A protein surface that mixes charged side chains with exposed aromatic and aliphatic ones poses an awkward chemical problem. A binder has to cover the oily patches while leaving each nearby charge with either water or a suitable partner. The Lin1280 protein from Listeria presents such a surface, and the starting design approaches it as a 64-residue minibinder with two helices.

Target sequence: MVADREIEKVEESNEELVYDITAFLPGKHEEKVKLERAVSNRFKDKNGNVIKFVFENVTSERLEELRKDCTKRIPKGRGRQPEEKFDSDKFQALLALESTVYPKFSSKELLNAYKSPSALEVAKKVLSVPGDYMNWISAASEANGFDDEIDDEAESIELAKN

Starting binder: SRKLTEASKREAFEDFLRNFERRANGFLEERGGPSEENMAEVRRKFRIMLRLLPYALRPFSDSQ

Predicted complex (target, then binder):
């Protein structure tokens, strides 16, 4: 009884603290956010089933690198400081490309089939239908934590009742 | 300091809107037009993709 209670008390102590750190330890949580989405009905496997793309988040450090890569310095002429310009369309595309685990747009087979020197150009050709492209960008953004599914609407409704 | 000007941020936002509108129109054409369900999906995707933009337009910070 005493030994069992001591074991239970240790567990209860961890449970009592709302700030239990155990869930954040390596191996106690998903290491990456993983998301599967049917980007388009145009892509089907050999059985005729719609293929789902697979997405994973990038790191915060990588996201910052992509942001910097998409920011250009534009000369403003004599005596003026350069202006920095952000290319949002390029940023969204590069983030989506790096977040896409399947299909691998950098595969040699796809590069050859689309006669393209880069995975980004392959992706744009594969996803040339505007709705497919939009679905791709949206899914990749969600995989990186930029989504609206966490109950903002419910919170907004509750705030409006006050 | 390393930050985008207000004019540069406005241009990036306008480019985002232009590209989104074009693609959303394509999405709607593929699905038979602007039904209530289709418009809900367009609005959801807009909110998701828009949330990335304030993050991307913030000032660059010094290294940690």
């Amino acid at each position: 009884m005493v030994a069992d209670r001591e074991i239970e008390k240790v567990e209860e102590s961890n449970e009592e603290l709302v700030y239990d750190i155990t869930a954040f330890l390596p191996g106690k949580h998903e290491e990456k956010v993983k998301l599967e989405r049917a980007v388009s009905n145009r892509f089907k496997d050999k059985n005729g089933n719609v293929i789902k793309f697979v997405f994973e988040n990038v790191t915060s450090e990588r996201l910052e690198e992509l942001r910097k890569d998409c920011t250009k310095r534009i000369p403003k002429g004599r005596g003026r400081q350069p202006e920095e310009k952000f290319d949002s369309d390029k940023f969204q595309a590069l983030l989506a490309l790096e977040s896409t685990v399947y299909p691998k747009f950098s595969s040699k087979e796809l590069l050859n089939a689309y006669k393209s020197p880069s995975a980004l150009e392959v992706a744009k050709k594969v996803l040339s239908v505007p709705g497919d492209y939009m679905n791709w960008i949206s899914a990749a953004s969600e995989a990186n934590g930029f989504d609206d599914e966490i109950d903002d609407e419910a919170e907004s409704i509750e705030l409006a009742k006050n | 300091s390393r930050k985008l000007t207000e004019a540069s941020k406005r241009e990036a936002f306008e480019d985002f809107l232009r590209n989104f509108e074009r693609r959303a129109n394509g999405f709607l054409e593929e699905r038979g037009g602007p039904s209530e369900e289709n418009m809900a999906e367009v609005r959801r995707k807009f909110r998701i993709m828009l949330r990335l933009l304030p993050y991307a337009l913030r000032p660059f910070s010094d290294s940690q």

All structures and outcomes here come from computed predictions of the interface, and none from measurement. Each mutant is made from the best design so far, called the baseline, and is compared with it.

The first mutant combines R23V, M49S and Y55D and is predicted to bind much more weakly. In the baseline, binder R23 in helix 1 forms a salt bridge with target D89. In helix 2, M49 rests on target I137 and S138, and Y55 on target L63 and F146. All three replacements are smaller, and the mutant cannot be placed reliably on the target, so their effects cannot be separated.

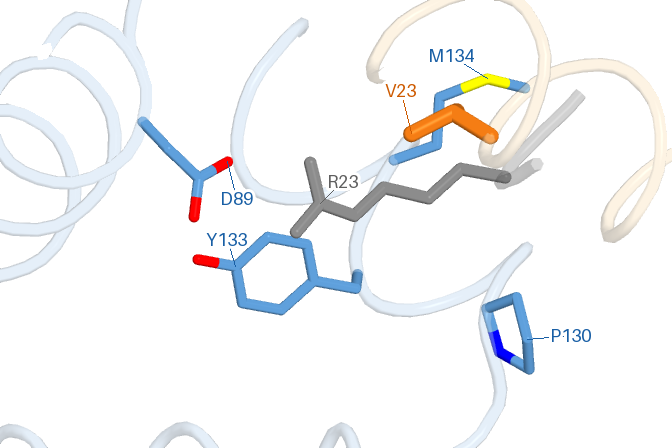
R23V, overlaid on the baseline pose near target D89, Y133 and M134, with the old side chain in gray, the new one in orange and target residues in blue. Each close-up shows one of several predicted models, with close polar atoms joined by dashes; the description keeps to bonds found in a majority of the models.

R51K, in helix 2, is computed to be favorable. The arginine lies against target F146, forms a salt bridge with D148 and hydrogen-bonds to the backbone of D147. Lysine gives up the salt bridge, keeps the other two interactions and settles against D147. Elsewhere, binder Y55 gains a hydrogen bond to target E64, and binder I48 reaches D148. The slimmer cation may let its neighbors fit better. R51K joins the baseline.

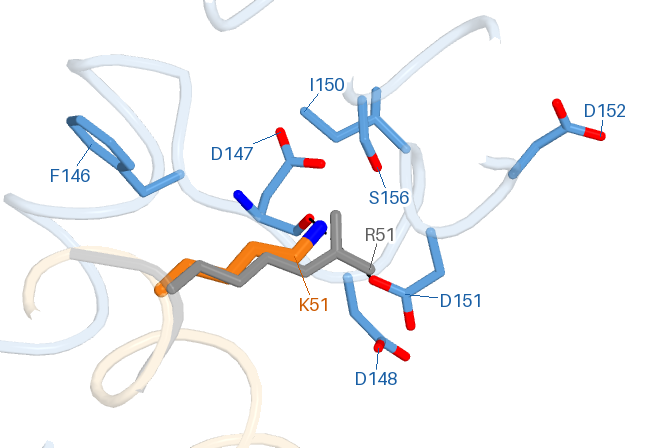
R51K beside target F146, D147 and D148.

With L4R, F27S and K51Y, the modelled interaction gets far weaker. Binder L4, in the N-terminal loop, normally touches target E84, while F27 in helix 1 covers target G131 and M134. No dependable pose emerges for the mutant. Losing that ring, or the positive charge at 51 beside an acidic target loop, could each contribute.

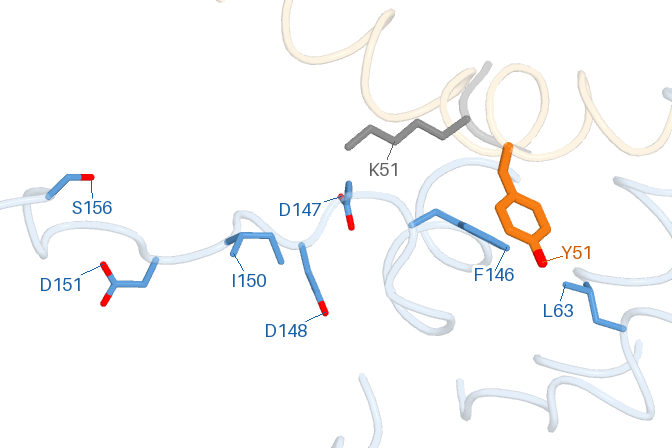
K51Y with target F146, D147, D148 and nearby residues.

The single mutant Y55Q is expected to be a much weaker binder. The baseline tyrosine nestles among target L63, R67, F91 and F146 and hydrogen-bonds to E64, whereas glutamine finds no lasting contact. An amide can make hydrogen bonds too, but it apparently cannot replace a broad ring in these largely nonpolar surroundings.

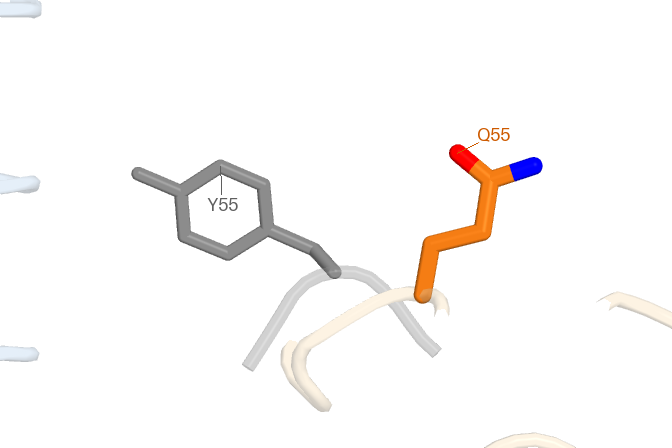
Y55Q, with the old binder overlaid on the new pose and no target residue near enough to draw.

At the same position, Y55I is predicted to bind more weakly. Isoleucine retains only the contact with target F146. The penalty is smaller than for glutamine, which suggests that hydrophobicity supplies part of what this site needs, and the reach and hydroxyl of tyrosine supply more.

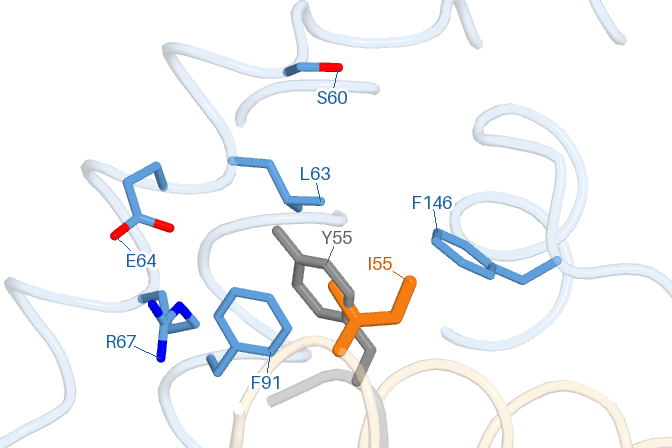
Y55I among target L63, E64, R67, F91 and F146.

Together, R47K, K51Y and A56N in helix 2 are computed to be strongly unfavorable. Beforehand, binder R47 pairs with target D148, K51 holds the D147 backbone, and A56 sits against target R67 and F86. The mutant's placement is too uncertain to read new contacts. K51Y has again come with other mutations, so its own cost is unknown.

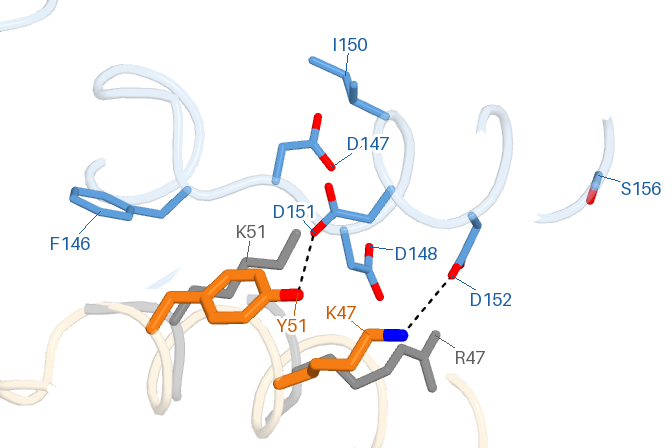
K51Y and R47K near target F146, D147 and D148.

E30M, in helix 1, makes the modelled interaction weaker. The glutamate sits near target D132, a possible repulsion, but also hydrogen-bonds to the backbone of G131. Methionine removes both features and simply lies against V129 and G131, while binder Y55 loses its bond to target E64. The lost hydrogen bonds may outweigh any relief from separating like charges.

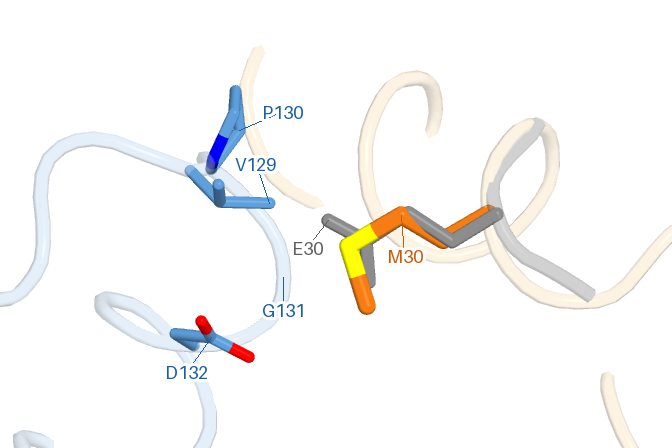
E30M beside target V129, P130, G131 and D132.

A12E, also in helix 1, is predicted to bind far more weakly. The alanine only grazes target F86 and S88. Glutamate makes fuller contact with F86, but the hydrogen bonds from binder S8 to target E83 and from binder Y55 to target E64 disappear. A carboxylate is costly to pull out of water against a phenyl ring, and accommodating it may shift the binder.

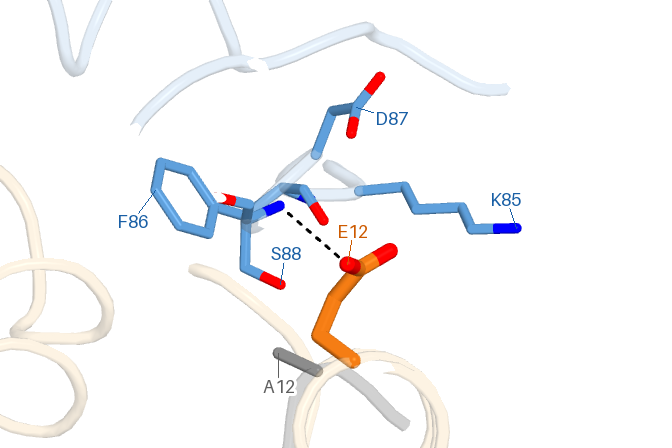
A12E next to target K85, F86, D87 and S88.

The mutant carrying S8M, F27M and K51I is expected to be a far weaker binder. In the baseline, S8 in helix 1 hydrogen-bonds to target E83 and the backbone of E84. The mutations remove this hydroxyl, the ring over target M134 and the charge beside D147 all at once. With no trustworthy pose, the cause remains open.

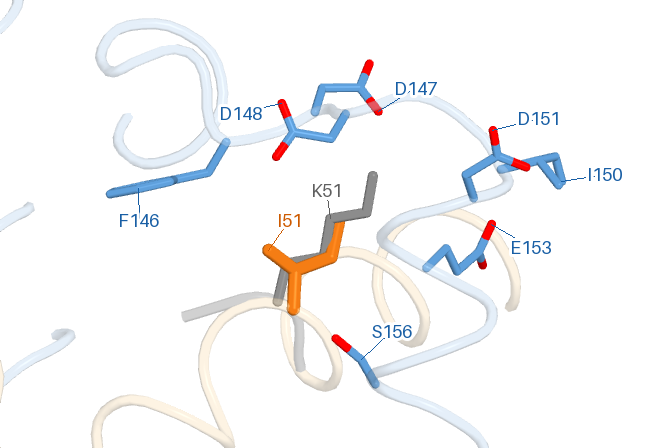
K51I with target F146, D147, D148 and I150.

Combining R44N, K45T and M49Q in helix 2 is computed to be very unfavorable. Asparagine escapes the like charge of target R37 but forfeits the salt bridge to E142. Threonine keeps target M134 while losing N135 and S138. Glutamine adds hydrogen bonds to S138 and the M134 backbone, yet these evidently do not rescue the combination.

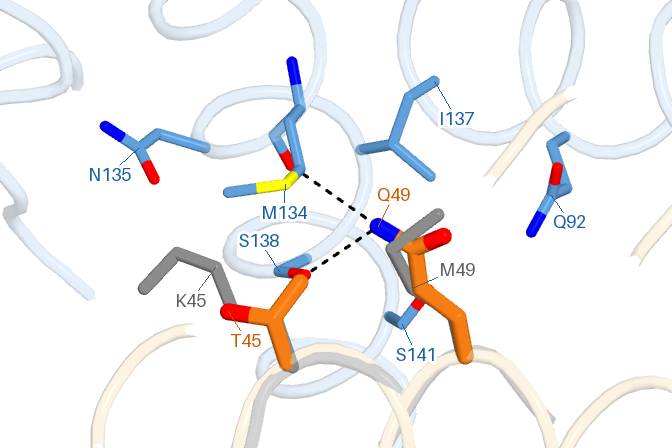
M49Q and K45T near target M134, N135, I137 and S138.

With K3E, T5S and F27W, the binder is predicted to bind more tightly. In its N-terminal loop, position 3 has no stable target contact and position 5 only brushes target E83, both before and after. Tryptophan at 27 preserves the packing on target G131 and M134 and adds a hydrogen bond to N135, something the phenylalanine ring has no NH to offer. That makes F27W the plausible contributor, although it is not tested alone. All three mutations enter the baseline alongside R51K.

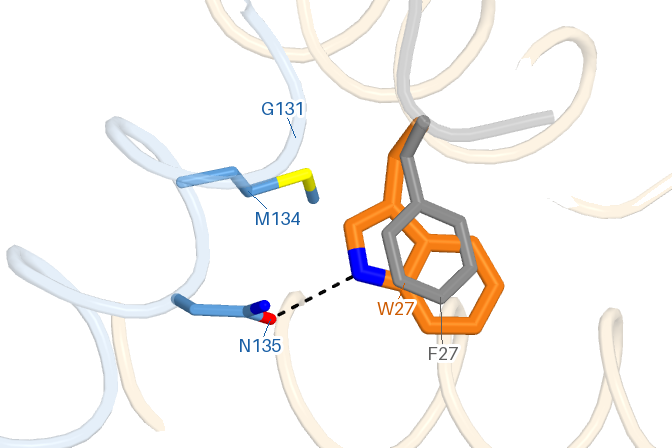
F27W against target G131, M134 and N135.

The next mutant makes two reversions, W27F and K51R, and adds P59F; the modelled interaction gets much weaker. Position 27 loses its bond to target N135. Arginine at 51 trades the D147 backbone bond for a salt bridge with target D151. In the binder's C-terminal loop, phenylalanine touches target E64, where proline only skimmed R67. New contacts do not guarantee a net gain.

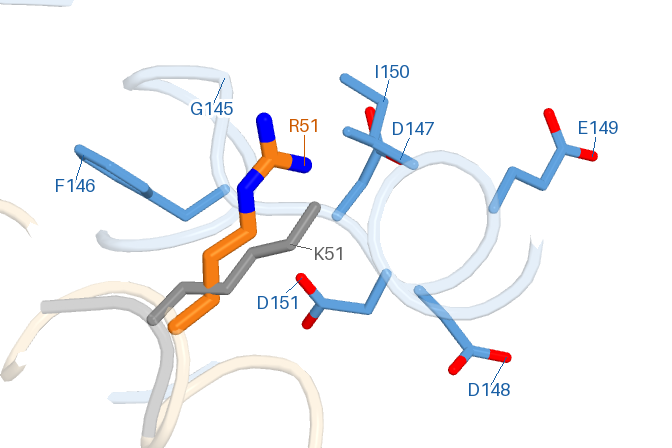
K51R along target F146, D147, I150 and D151.

Pairing W27F and K51R with R23Y is also computed to be strongly unfavorable. This time arginine at 51 keeps the backbone bond and forms a salt bridge with target D147. Tyrosine at 23 lies on target P130, Y133 and M134 but cannot pair charges with D89, and position 27 again lacks its hydrogen bond. The shared reversions are reasonable suspects, though neither is isolated here.

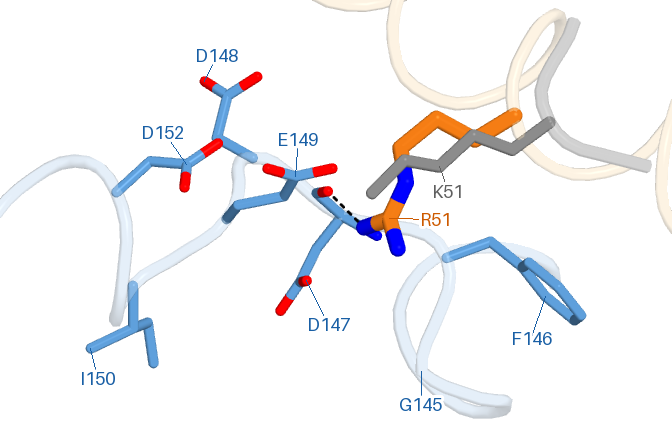
K51R beside target F146, D147, D148 and D152.

R23I, R44K and M49S give what is expected to be a weaker binder. Isoleucine still covers target Y133 and M134 but drops the D89 salt bridge. Lysine touches target D148 instead of pairing with E142, so conserving a charge need not conserve its partner. Serine, much shorter than methionine, loses the packing on target I137 and S138.

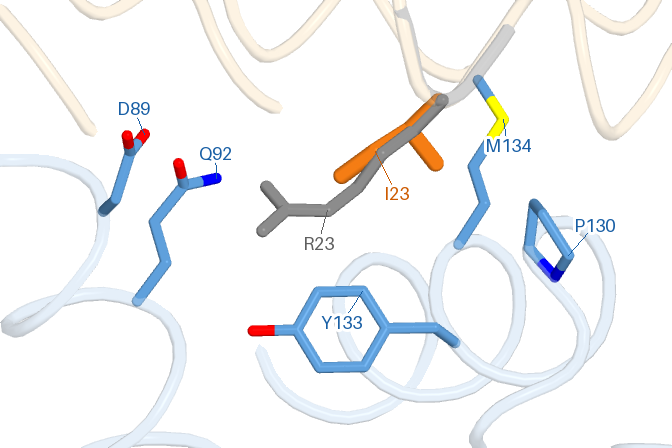
R23I near target D89, Q92, Y133 and M134.

With S8G, P54R and F60I, predicted binding is essentially unchanged. Glycine loses the hydrogen bonds to target E83 and E84. Arginine at 54, in helix 2, replaces a proline that scarcely meets the target, forming a salt bridge with E155 and touching L159. Isoleucine in the C-terminal loop keeps phenylalanine's contacts with target R67, K68 and T71. Gains and losses may cancel, and the baseline stays as it is.

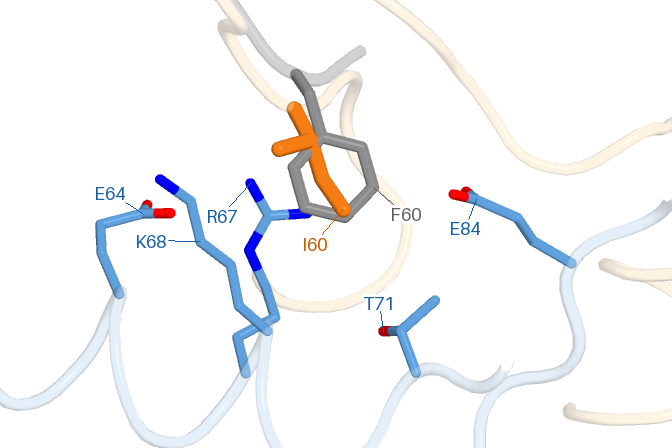
F60I with target R67, K68 and T71.

F60I alone is predicted to bind much more weakly. Here isoleucine only grazes target R67, leaving K68 and T71, and binder Y55 loses its hydrogen bonds to target E64. A flat ring may lie more securely along these long basic side chains. Comparison with the previous mutant suggests that S8G, P54R or both compensate for the substitution, so a neutral combination can conceal a costly mutation.

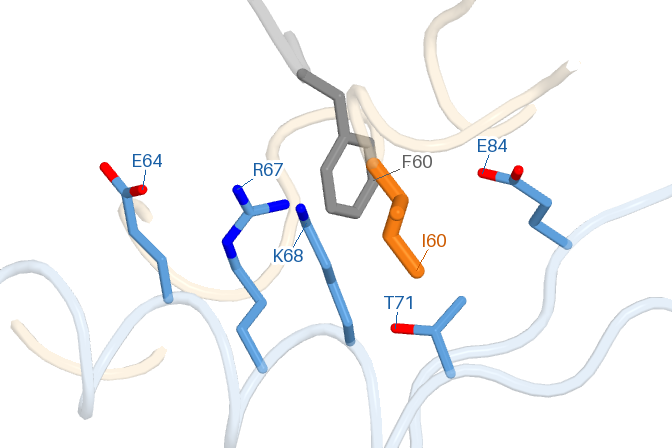
F60I near target E64, R67, K68 and T71.

L53F, in helix 2, is computed to be unfavorable. Leucine hardly reaches target F86 and S88, and phenylalanine makes firmer contact with S88. Meanwhile binder M49 moves from target S138 to Q92, and Y55 loses its bond to the E64 backbone. The extra bulk may unsettle its neighbors for little return from a small polar residue.

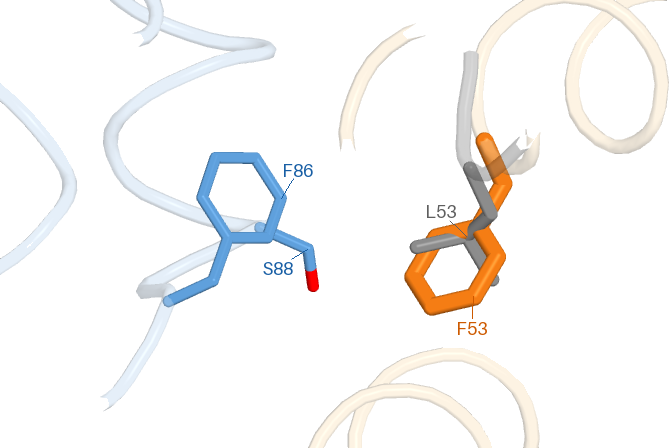
L53F beside target F86 and S88.

With A24E, I48H and L57M, the modelled interaction gets far weaker. Glutamate in helix 1 keeps alanine's contact with target M134, placing a charge against a nonpolar side chain, and binder W27 loses its packing on M134 and its bond to N135. In helix 2, histidine leaves target S141 and hydrogen-bonds to S138, while methionine stays on F86 as leucine did. Disruption around M134 is a plausible explanation, but the mutations are not separated.

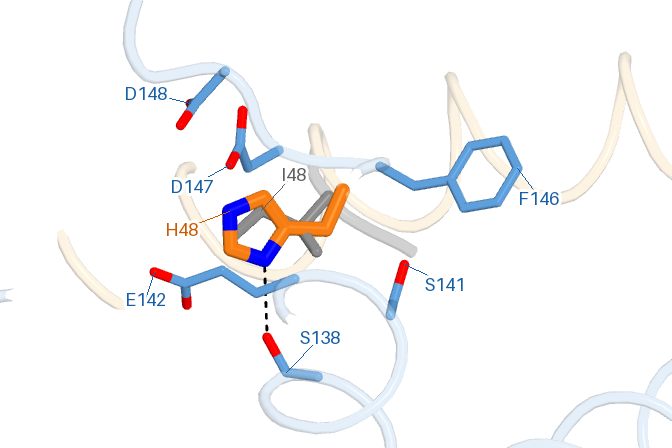
I48H among target S138, S141, E142 and D147.

The best design overall carries K3E, T5S, F27W and R51K. It is expected to be a much stronger binder than the starting design, and its interface is modelled with confidence.

Final binder: SRELSEASKREAFEDFLRNFERRANGWLEERGGPSEENMAEVRRKFRIMLKLLPYALRPFSDSQ

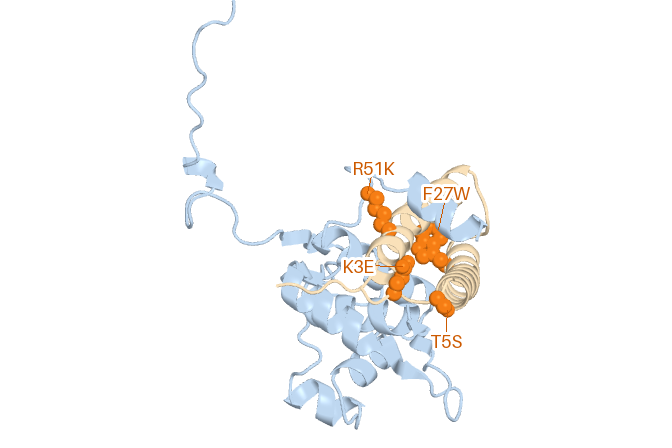
The whole final complex, with the target in pale blue, the binder in pale orange and the side chains that differ from the start as orange spheres.

Against this target, the predictions favor aromatic side chains that cover nonpolar surface and also make a hydrogen bond at its edge. The clearest case is binder Y55, set among target L63, R67, F91 and F146 and bonded to E64. Binder W27 appears to do similar work at target M134 and N135, though its evidence comes from combined mutations. Single mutations also support lysine over arginine at 51 beside target F146 and D147, glutamate over methionine at 30 by the G131 backbone, and phenylalanine over isoleucine at 60 along R67, K68 and T71.

Around these positions, the favored design keeps binder R23, R44 and R47 paired with target D89, E142 and D148, respectively, and holds nonpolar I48, M49, L52 and L57 against the target, although their individual contributions are untested. The predictions argue against replacing the ring at 55 with a smaller side chain, putting a carboxylate against nonpolar target residues at binder position 12 and perhaps 24, and enlarging L53 to phenylalanine. They favor judging every mutation across the whole interface, since a new local contact often comes with a lost hydrogen bond elsewhere.